Substitutions in a minibinder against a bacterial Rv2179c-like exoribonuclease domain

The binder covers a mostly helical surface near the C terminus of the target sequence, where aromatic side chains lie among charged ones, and extends onto a nearby loop and strand. The target is a bacterial 3'-5' exoribonuclease Rv2179c-like domain-containing protein, and the binder is a 63-residue minibinder. All structures and changes in binding described here come from prediction, not measurement.

Target sequence: MILFYDLEVTRLHQQTTPMSIGFVSYDGTRAFYAEFTDYDQSQMDHWLKENVVDRFILTDMSDRTYKESGKTQFFKGDLDWVVSHPKGLKNWLQSFGEKIVLAASGGTYDWVVFRTMMKIKYVEDMPEYIDRWPIDVVSLLRWEGYAPEEEYFKENFIGASDHSNKHNALEDARVIRDVYLKLETERFERYVR

Starting binder: MLFKPIELTPEQRARVKRRVDQVKADLRAQGIDPTNKDIFLAYRDRRPNPKDVQKLAQYLADQ

The predicted pose of the binder on its target:
Amino acid sequence: MILFYDLEVTRLHQQTTPMSIGFVSYDGTRAFYAEFTDYDQSQMDHWLKENVVDRFILTDMSDRTYKESGKTQFFKGDLDWVVSHPKGLKNWLQSFGEKIVLAASGGTYDWVVFRTMMKIKYVEDMPEYIDRWPIDVVSLLRWEGYAPEEEYFKENFIGASDHSNKHNALEDARVIRDVYLKLETERFERYVR
Amino acid sequence: MLFKPIELTPEQRARVKRRVDQVKADLRAQGIDPTNKDIFLAYRDRRPNPKDVQKLAQYLADQ
Repeated sequence: MILFYDLEVTRLHQQTTPMSIGFVSYDGTRAFYAEFTDYDQSQMDHWLKENVVDRFILTDMSDRTYKESGKTQFFKGDLDWVVSHPKGLKNWLQSFGEKIVLAASGGTYDWVVFRTMMKIKYVEDMPEYIDRWPIDVVSLLRWEGYAPEEEYFKENFIGASDHSNKHNALEDARVIRDVYLKLETERFERYVR
Repeated sequence: MLFKPIELTPEQRARVKRRVDQVKADLRAQGIDPTNKDIFLAYRDRRPNPKDVQKLAQYLADQ
């Protein structure tokens, strides 16, 4: 199974803290979204408030609560509670019953943060159900000859004109999935002539 | 995500063929003369699984 994910973080450095995470499955039917309540407030600035916090959708939920709406799990709470809860991230990833390949946009940094959240310090700590080789959608775009460094490139690539939900981790994960599916279709067309 | 060459077993080929023939029939009933892209998109929509999509791509490449 391929899962597409995005992380919002307080900084792009080793002392960063996760603010939110979103996942969507390859078939688009299952999703997981969390807003963390214990991210480092001292790292906040006006940009993070306006572009990340203002895009939060779980503002009416209490700390350490979760809900299910359709096939989407929504969690609000501290990092360790969200990851370790019986319905939380660790068990949600395992619930697919098959090997998971994680895919992100510019995902080298996201991968390190994800492993830190999951307490995966060494390669042998990787759960057997998680593939150690993540997919980077930006690297795929560059391999195909695109210049994905432009602002809103992914949204424009898939024909999404509404950018109002940009920097919501779940919405960004859905964009990553749709980019991958378009790239897969274009690769198919070259493979089968 | 990569369409690497794979060997389809006779059973796998027959299963993919039945699924493709059904997709073609459904598209023709809608008035579409299906291209390989039309078949791929409709097949992936019905069977959104990376392994099934890879077998489909190999089946169509072998034609």

At the start, binder residues F3, N36, F40, A57 and L60 surround target F188, while binder K37 and R44 form salt bridges with target E189 and E184, respectively. Each design is made from, and compared with, the best one so far, called the incumbent.

Design 1. According to the structural model, K37D+Q58E greatly decreases binding to the target. In binder helix 2, K37 pairs with target E189, whereas D37 puts a negative charge beside that glutamate. In helix 3, E58 keeps the hydrogen bond that Q58 makes to target Y191. Charge repulsion is the likelier cause, although the substitutions are not tested separately.

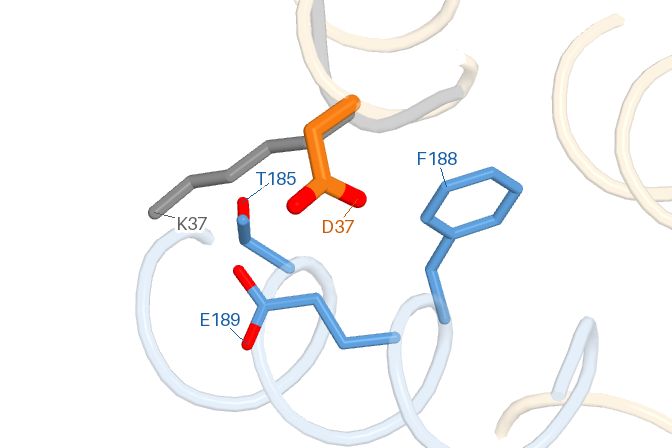
Binder K37D beside target T185, F188 and E189, with the old side chain gray, the new one orange and target residues blue. Each close-up shows one of several predicted models, with close polar atoms joined by dashes; a bond that most other predictions lack is treated as absent in the text.

Design 2. The L2I+L60A variant is predicted to bind the target far worse. Binder L2, in the N-terminal loop, only grazes target R187, while L60 in helix 3 rests against target F188 and V192. The variant cannot be placed reliably, so its contacts are unknown, but alanine is probably too short to cover this hydrophobic patch.

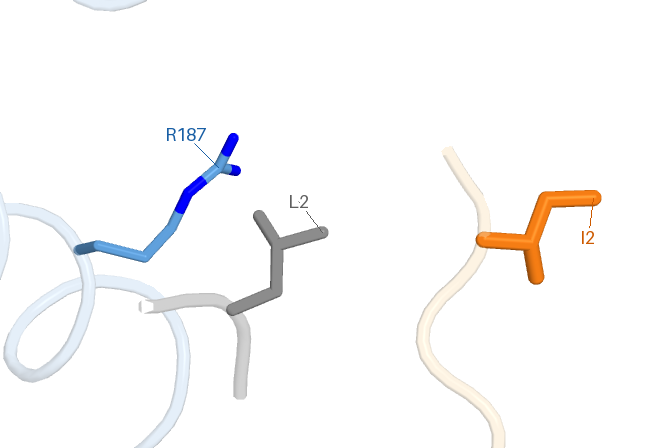
Binder L2I near target R187, with the variant overlaid on the earlier pose.

Design 3. Swapping in M1W+A57D is expected to leave a much weaker binder. In the incumbent, the M1 backbone hydrogen-bonds to target Y180, and A57 in helix 3 lies against target F188 and Y191. No dependable pose emerges for the variant. Burying a carboxylate against two aromatic rings is a plausible penalty, though the pairing obscures each substitution's effect.

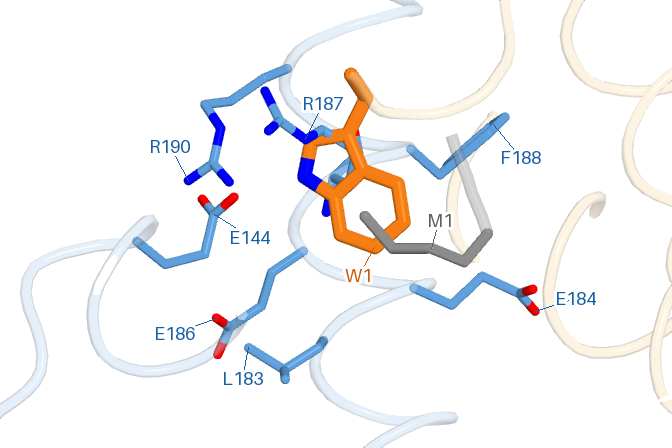
Binder M1W overlaid on the earlier pose, near target residues including E144, L183, E184 and R187.

Design 4. Our model suggests that K4L+D45E enhances recognition of the target. Binder loop position 4 only brushes target Y191, as either lysine or leucine, and position 45 in helix 2 makes no lasting contact with either acidic side chain. These contacts do not explain the gain. This design becomes the incumbent, and both substitutions are carried forward.

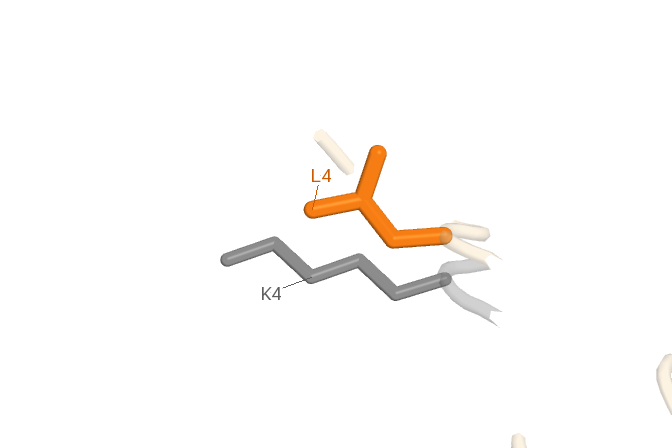
Binder K4L, with no target residue close enough to be drawn.

Design 5. Carrying M1W+L2I, the binder forms a predicted interaction stronger than that of the incumbent. In that incumbent, M1 no longer has a steady contact. W1 nestles against target L140, W143, E144, Y180 and L183 and hydrogen-bonds to E144, a setting suited to indole's broad face and NH donor. Binder position 2 keeps target R187 and trades Y180 for E184, while binder A57 loses contact with target Y191. Both substitutions are kept. Their success here suggests that L60A and A57D are the liabilities in designs 2 and 3, although the background differs.

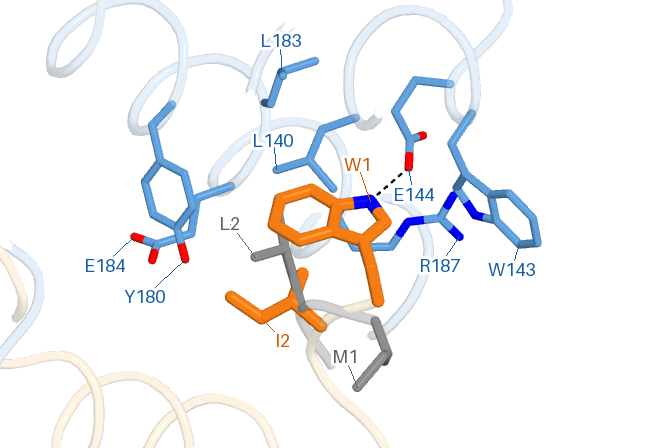
Binder M1W+L2I among target L140, W143, E144, Y180, L183, E184 and R187.

Design 6. When F40L+P50Y is put into the binder, computed affinity falls sharply. In helix 2, L40 retains target T185 and F188 but lacks the phenylalanine's contact with E184. In helix 3, Y50 keeps target I2 but loses the proline's contact with Y26. Binder P48 also leaves target Y26, and binder W1 stops packing against target E144, suggesting that the altered shapes disturb the wider fit.

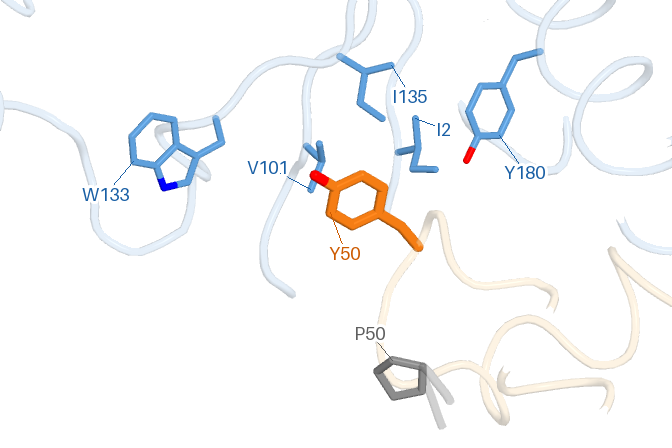
Binder P50Y near target I2, V101, W133, I135 and Y180, with the old binder overlaid on the new pose.

Design 7. According to the structural model, K37R+A57V strongly decreases binding. Binder K37 pairs with target E189 and binder A57 abuts target F188, but their replacements cannot be located with confidence. Since arginine preserves the charge, the cause may be its different geometry, crowding by the branched valine, or both.

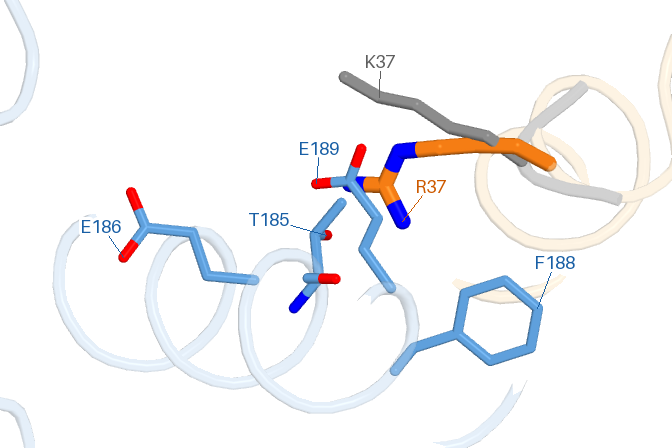
Binder K37R overlaid on the earlier pose, beside target T185, E186, F188 and E189.

Design 8. The P5K+R44Y variant is predicted to bind much worse. Binder loop residue P5 scarcely reaches target Y191. R44 in helix 2, besides its salt bridge to target E184, lies against target L181 and hydrogen-bonds to that residue's backbone and to T185. The variant's pose is uncertain, but a neutral tyrosine is unlikely to reproduce this network.

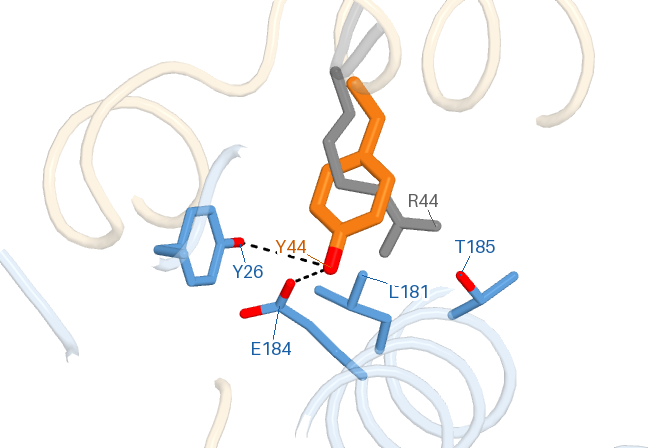
Binder R44Y beside target Y26, L181, E184 and T185.

Design 9. Swapping in I2L+K51R is expected to give a far weaker binder. The restored binder L2 touches target Y180 and R187 in place of E184 and R187, and position 51 in helix 3 has no steady contact before or after. Binder W1 loses its hydrogen bond to target E144 and its packing against E144 and Y180. Isoleucine may therefore help seat the adjacent tryptophan, though an effect of K51R is not excluded.

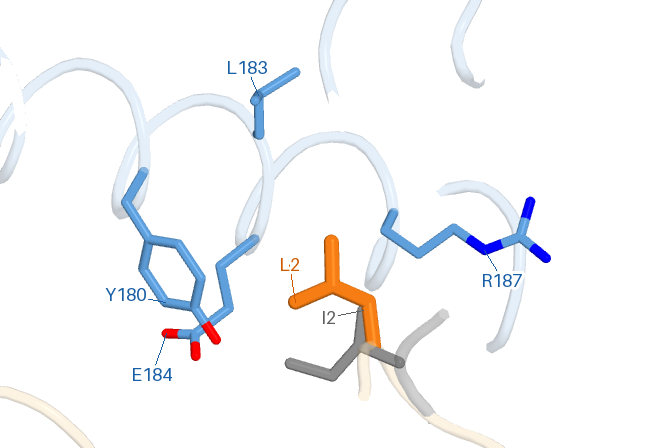
Binder I2L beside target Y180, L183, E184 and R187.

Design 10. Our model suggests that F3L+R44P severely hinders recognition of the target. In the incumbent, loop residue F3 fits against target E184, R187, F188 and Y191, and binder R44 holds its polar network. No reliable pose is found for the variant. Leucine offers less surface than phenylalanine, while proline removes the arginine's charge and may distort helix 2.

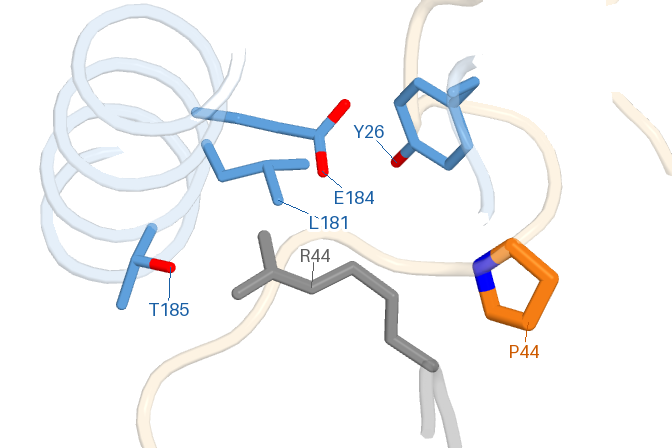
Binder R44P overlaid on the earlier pose, near target Y26, L181, E184 and T185.

Design 11. With F3Y+L60T, the modelled interaction is far weaker than that of the incumbent. Binder F3 and L60 both contact target F188, and each substitution introduces a hydroxyl at a previously nonpolar position. The new contacts are unresolved, but the cost of burying polar groups could account for the loss.

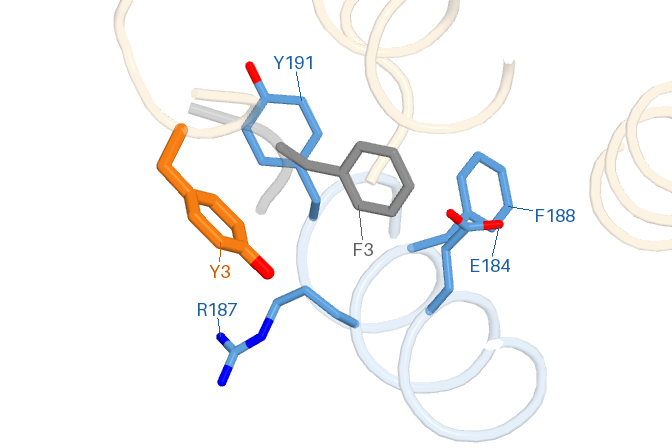
Binder F3Y overlaid on the earlier pose, among target E184, R187, F188 and Y191.

Design 12. When F3Y+F40Y is introduced, predicted affinity drops steeply. Binder Y40 keeps the contacts of F40 and adds a hydrogen bond to target E184, but binder Y3 holds none of the contacts of F3. Binder W1 also loses target W143 and E144. A new backbone hydrogen bond from binder I2 to target R187 and packing of binder L4 against target Y191 do not compensate. The pattern suggests that tyrosine at position 3 unseats the N-terminal loop.

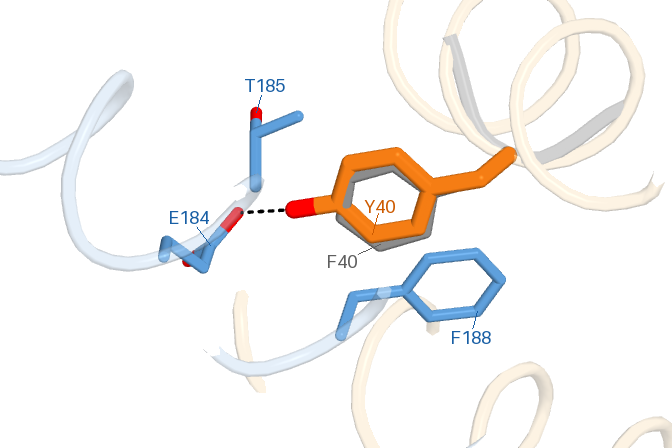
Binder F40Y beside target E184, T185 and F188.

Design 13. According to the structural model, F40Y+L60A greatly reduces binding. Binder F40 and L60 flank target F188 in the incumbent, and the variant has no trustworthy placement. As in designs 2 and 11, shortening L60 probably uncovers target F188 and V192, though Y40 may contribute.

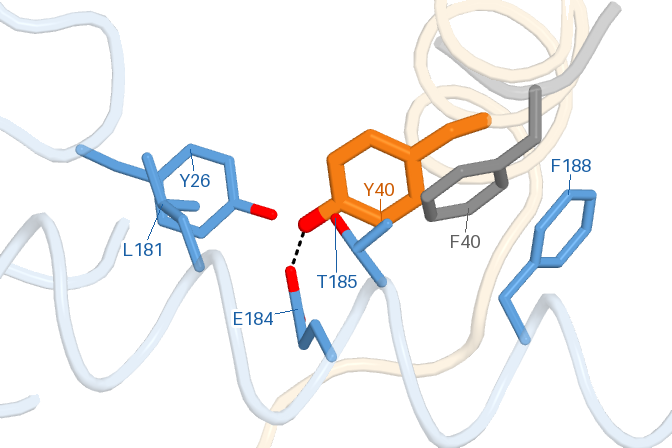
Binder F40Y near target Y26, L181, E184, T185 and F188.

Design 14. The K37I+N49P variant is predicted to bind far worse. Isoleucine cannot form the salt bridge that binder K37 makes with target E189. Binder N49 only skims target Y26, but proline could restrict the loop leading into helix 3. Without a dependable pose, both explanations remain tentative.

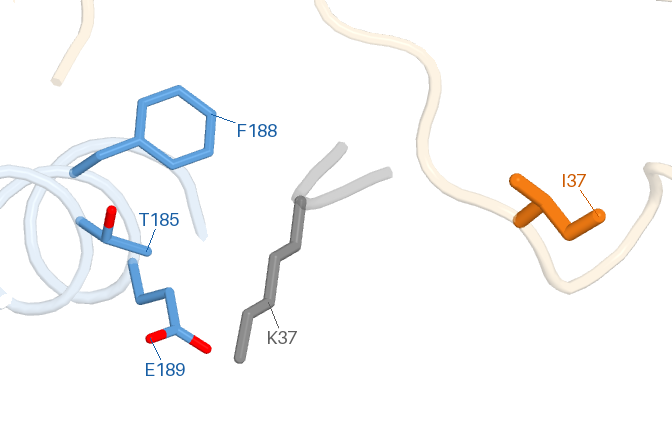
Binder K37I overlaid on the earlier pose, beside target T185, F188 and E189.

Design 15. Swapping in R44E+P48I is expected to weaken binding greatly. Binder R44 pairs with target E184, and binder loop residue P48 sits against target Y26 and D27. The variant's position is unresolved, but glutamate would probably repel target E184, and isoleucine may alter the turn that proline supports.

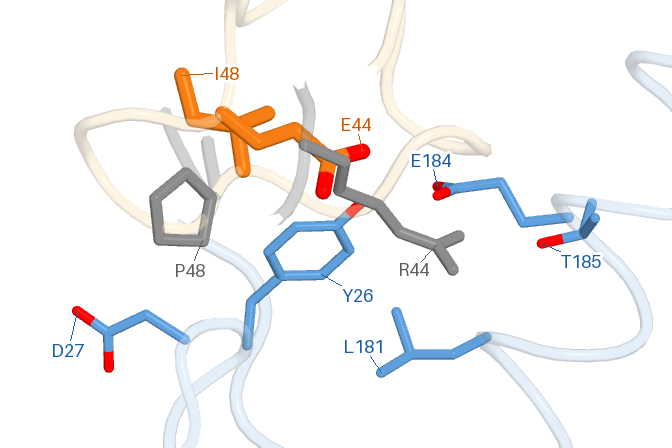
Binder R44E+P48I overlaid on the earlier pose, near target Y26, D27, L181, E184 and T185.

Design 16. Our model suggests that P5F+A61W strongly hinders recognition of the target. Binder F5 lacks even the marginal contact of P5 with target Y191. In helix 3, W61 keeps the alanine's contact with target Y191 and adds V192. However, binder W1 loses target L140 and W143 and its hydrogen bond to E144, so added bulk at either site may displace the N terminus.

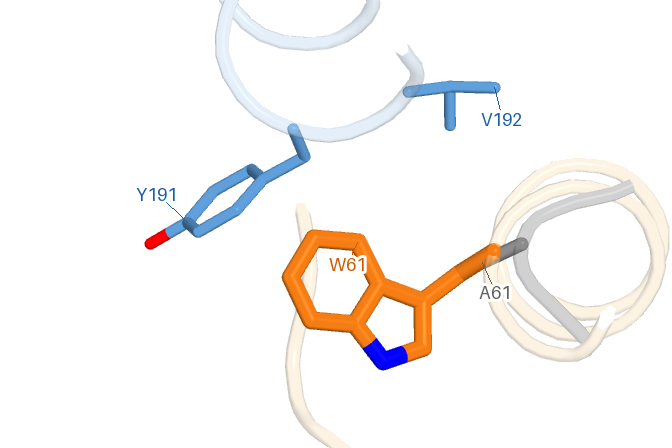
Binder A61W beside target Y191 and V192.

The best design overall is design 5, which carries M1W+L2I+K4L+D45E and is predicted to bind far better than the starting binder.

Final binder: WIFLPIELTPEQRARVKRRVDQVKADLRAQGIDPTNKDIFLAYRERRPNPKDVQKLAQYLADQ

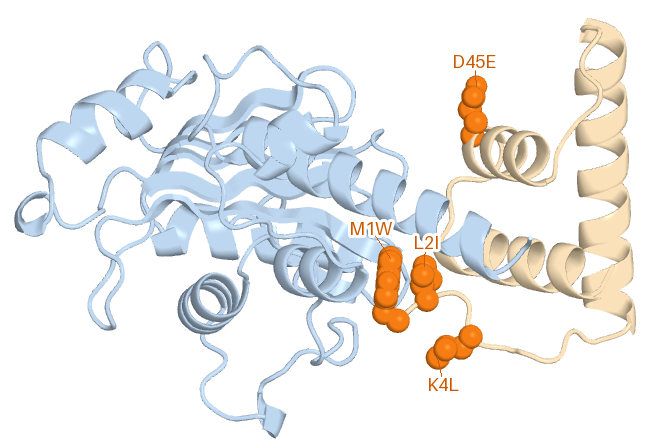
The final complex, with the target pale blue, the binder pale orange and the side chains of M1W+L2I+K4L+D45E as orange spheres.

The predictions favor a binder that surrounds target F188 with closely fitting nonpolar side chains: phenylalanine at binder positions 3 and 40, leucine at 60 and a small alanine at 57. They favor binder K37 and R44 opposite target E189 and E184, and prolines at binder positions 48 and 50 against target Y26. At the binder's N terminus, they favor W1 followed by I2, with the indole reaching target L140, W143 and E144. Binder L4 and E45 accompany a predicted gain without a clear structural role.

Because substitutions come in pairs, these individual preferences are inferences. The predictions disfavor removing or reversing the binder's positive charges at 37 and 44, adding polarity or changing side-chain size around target F188, and gaining a local contact at the expense of those made by binder W1.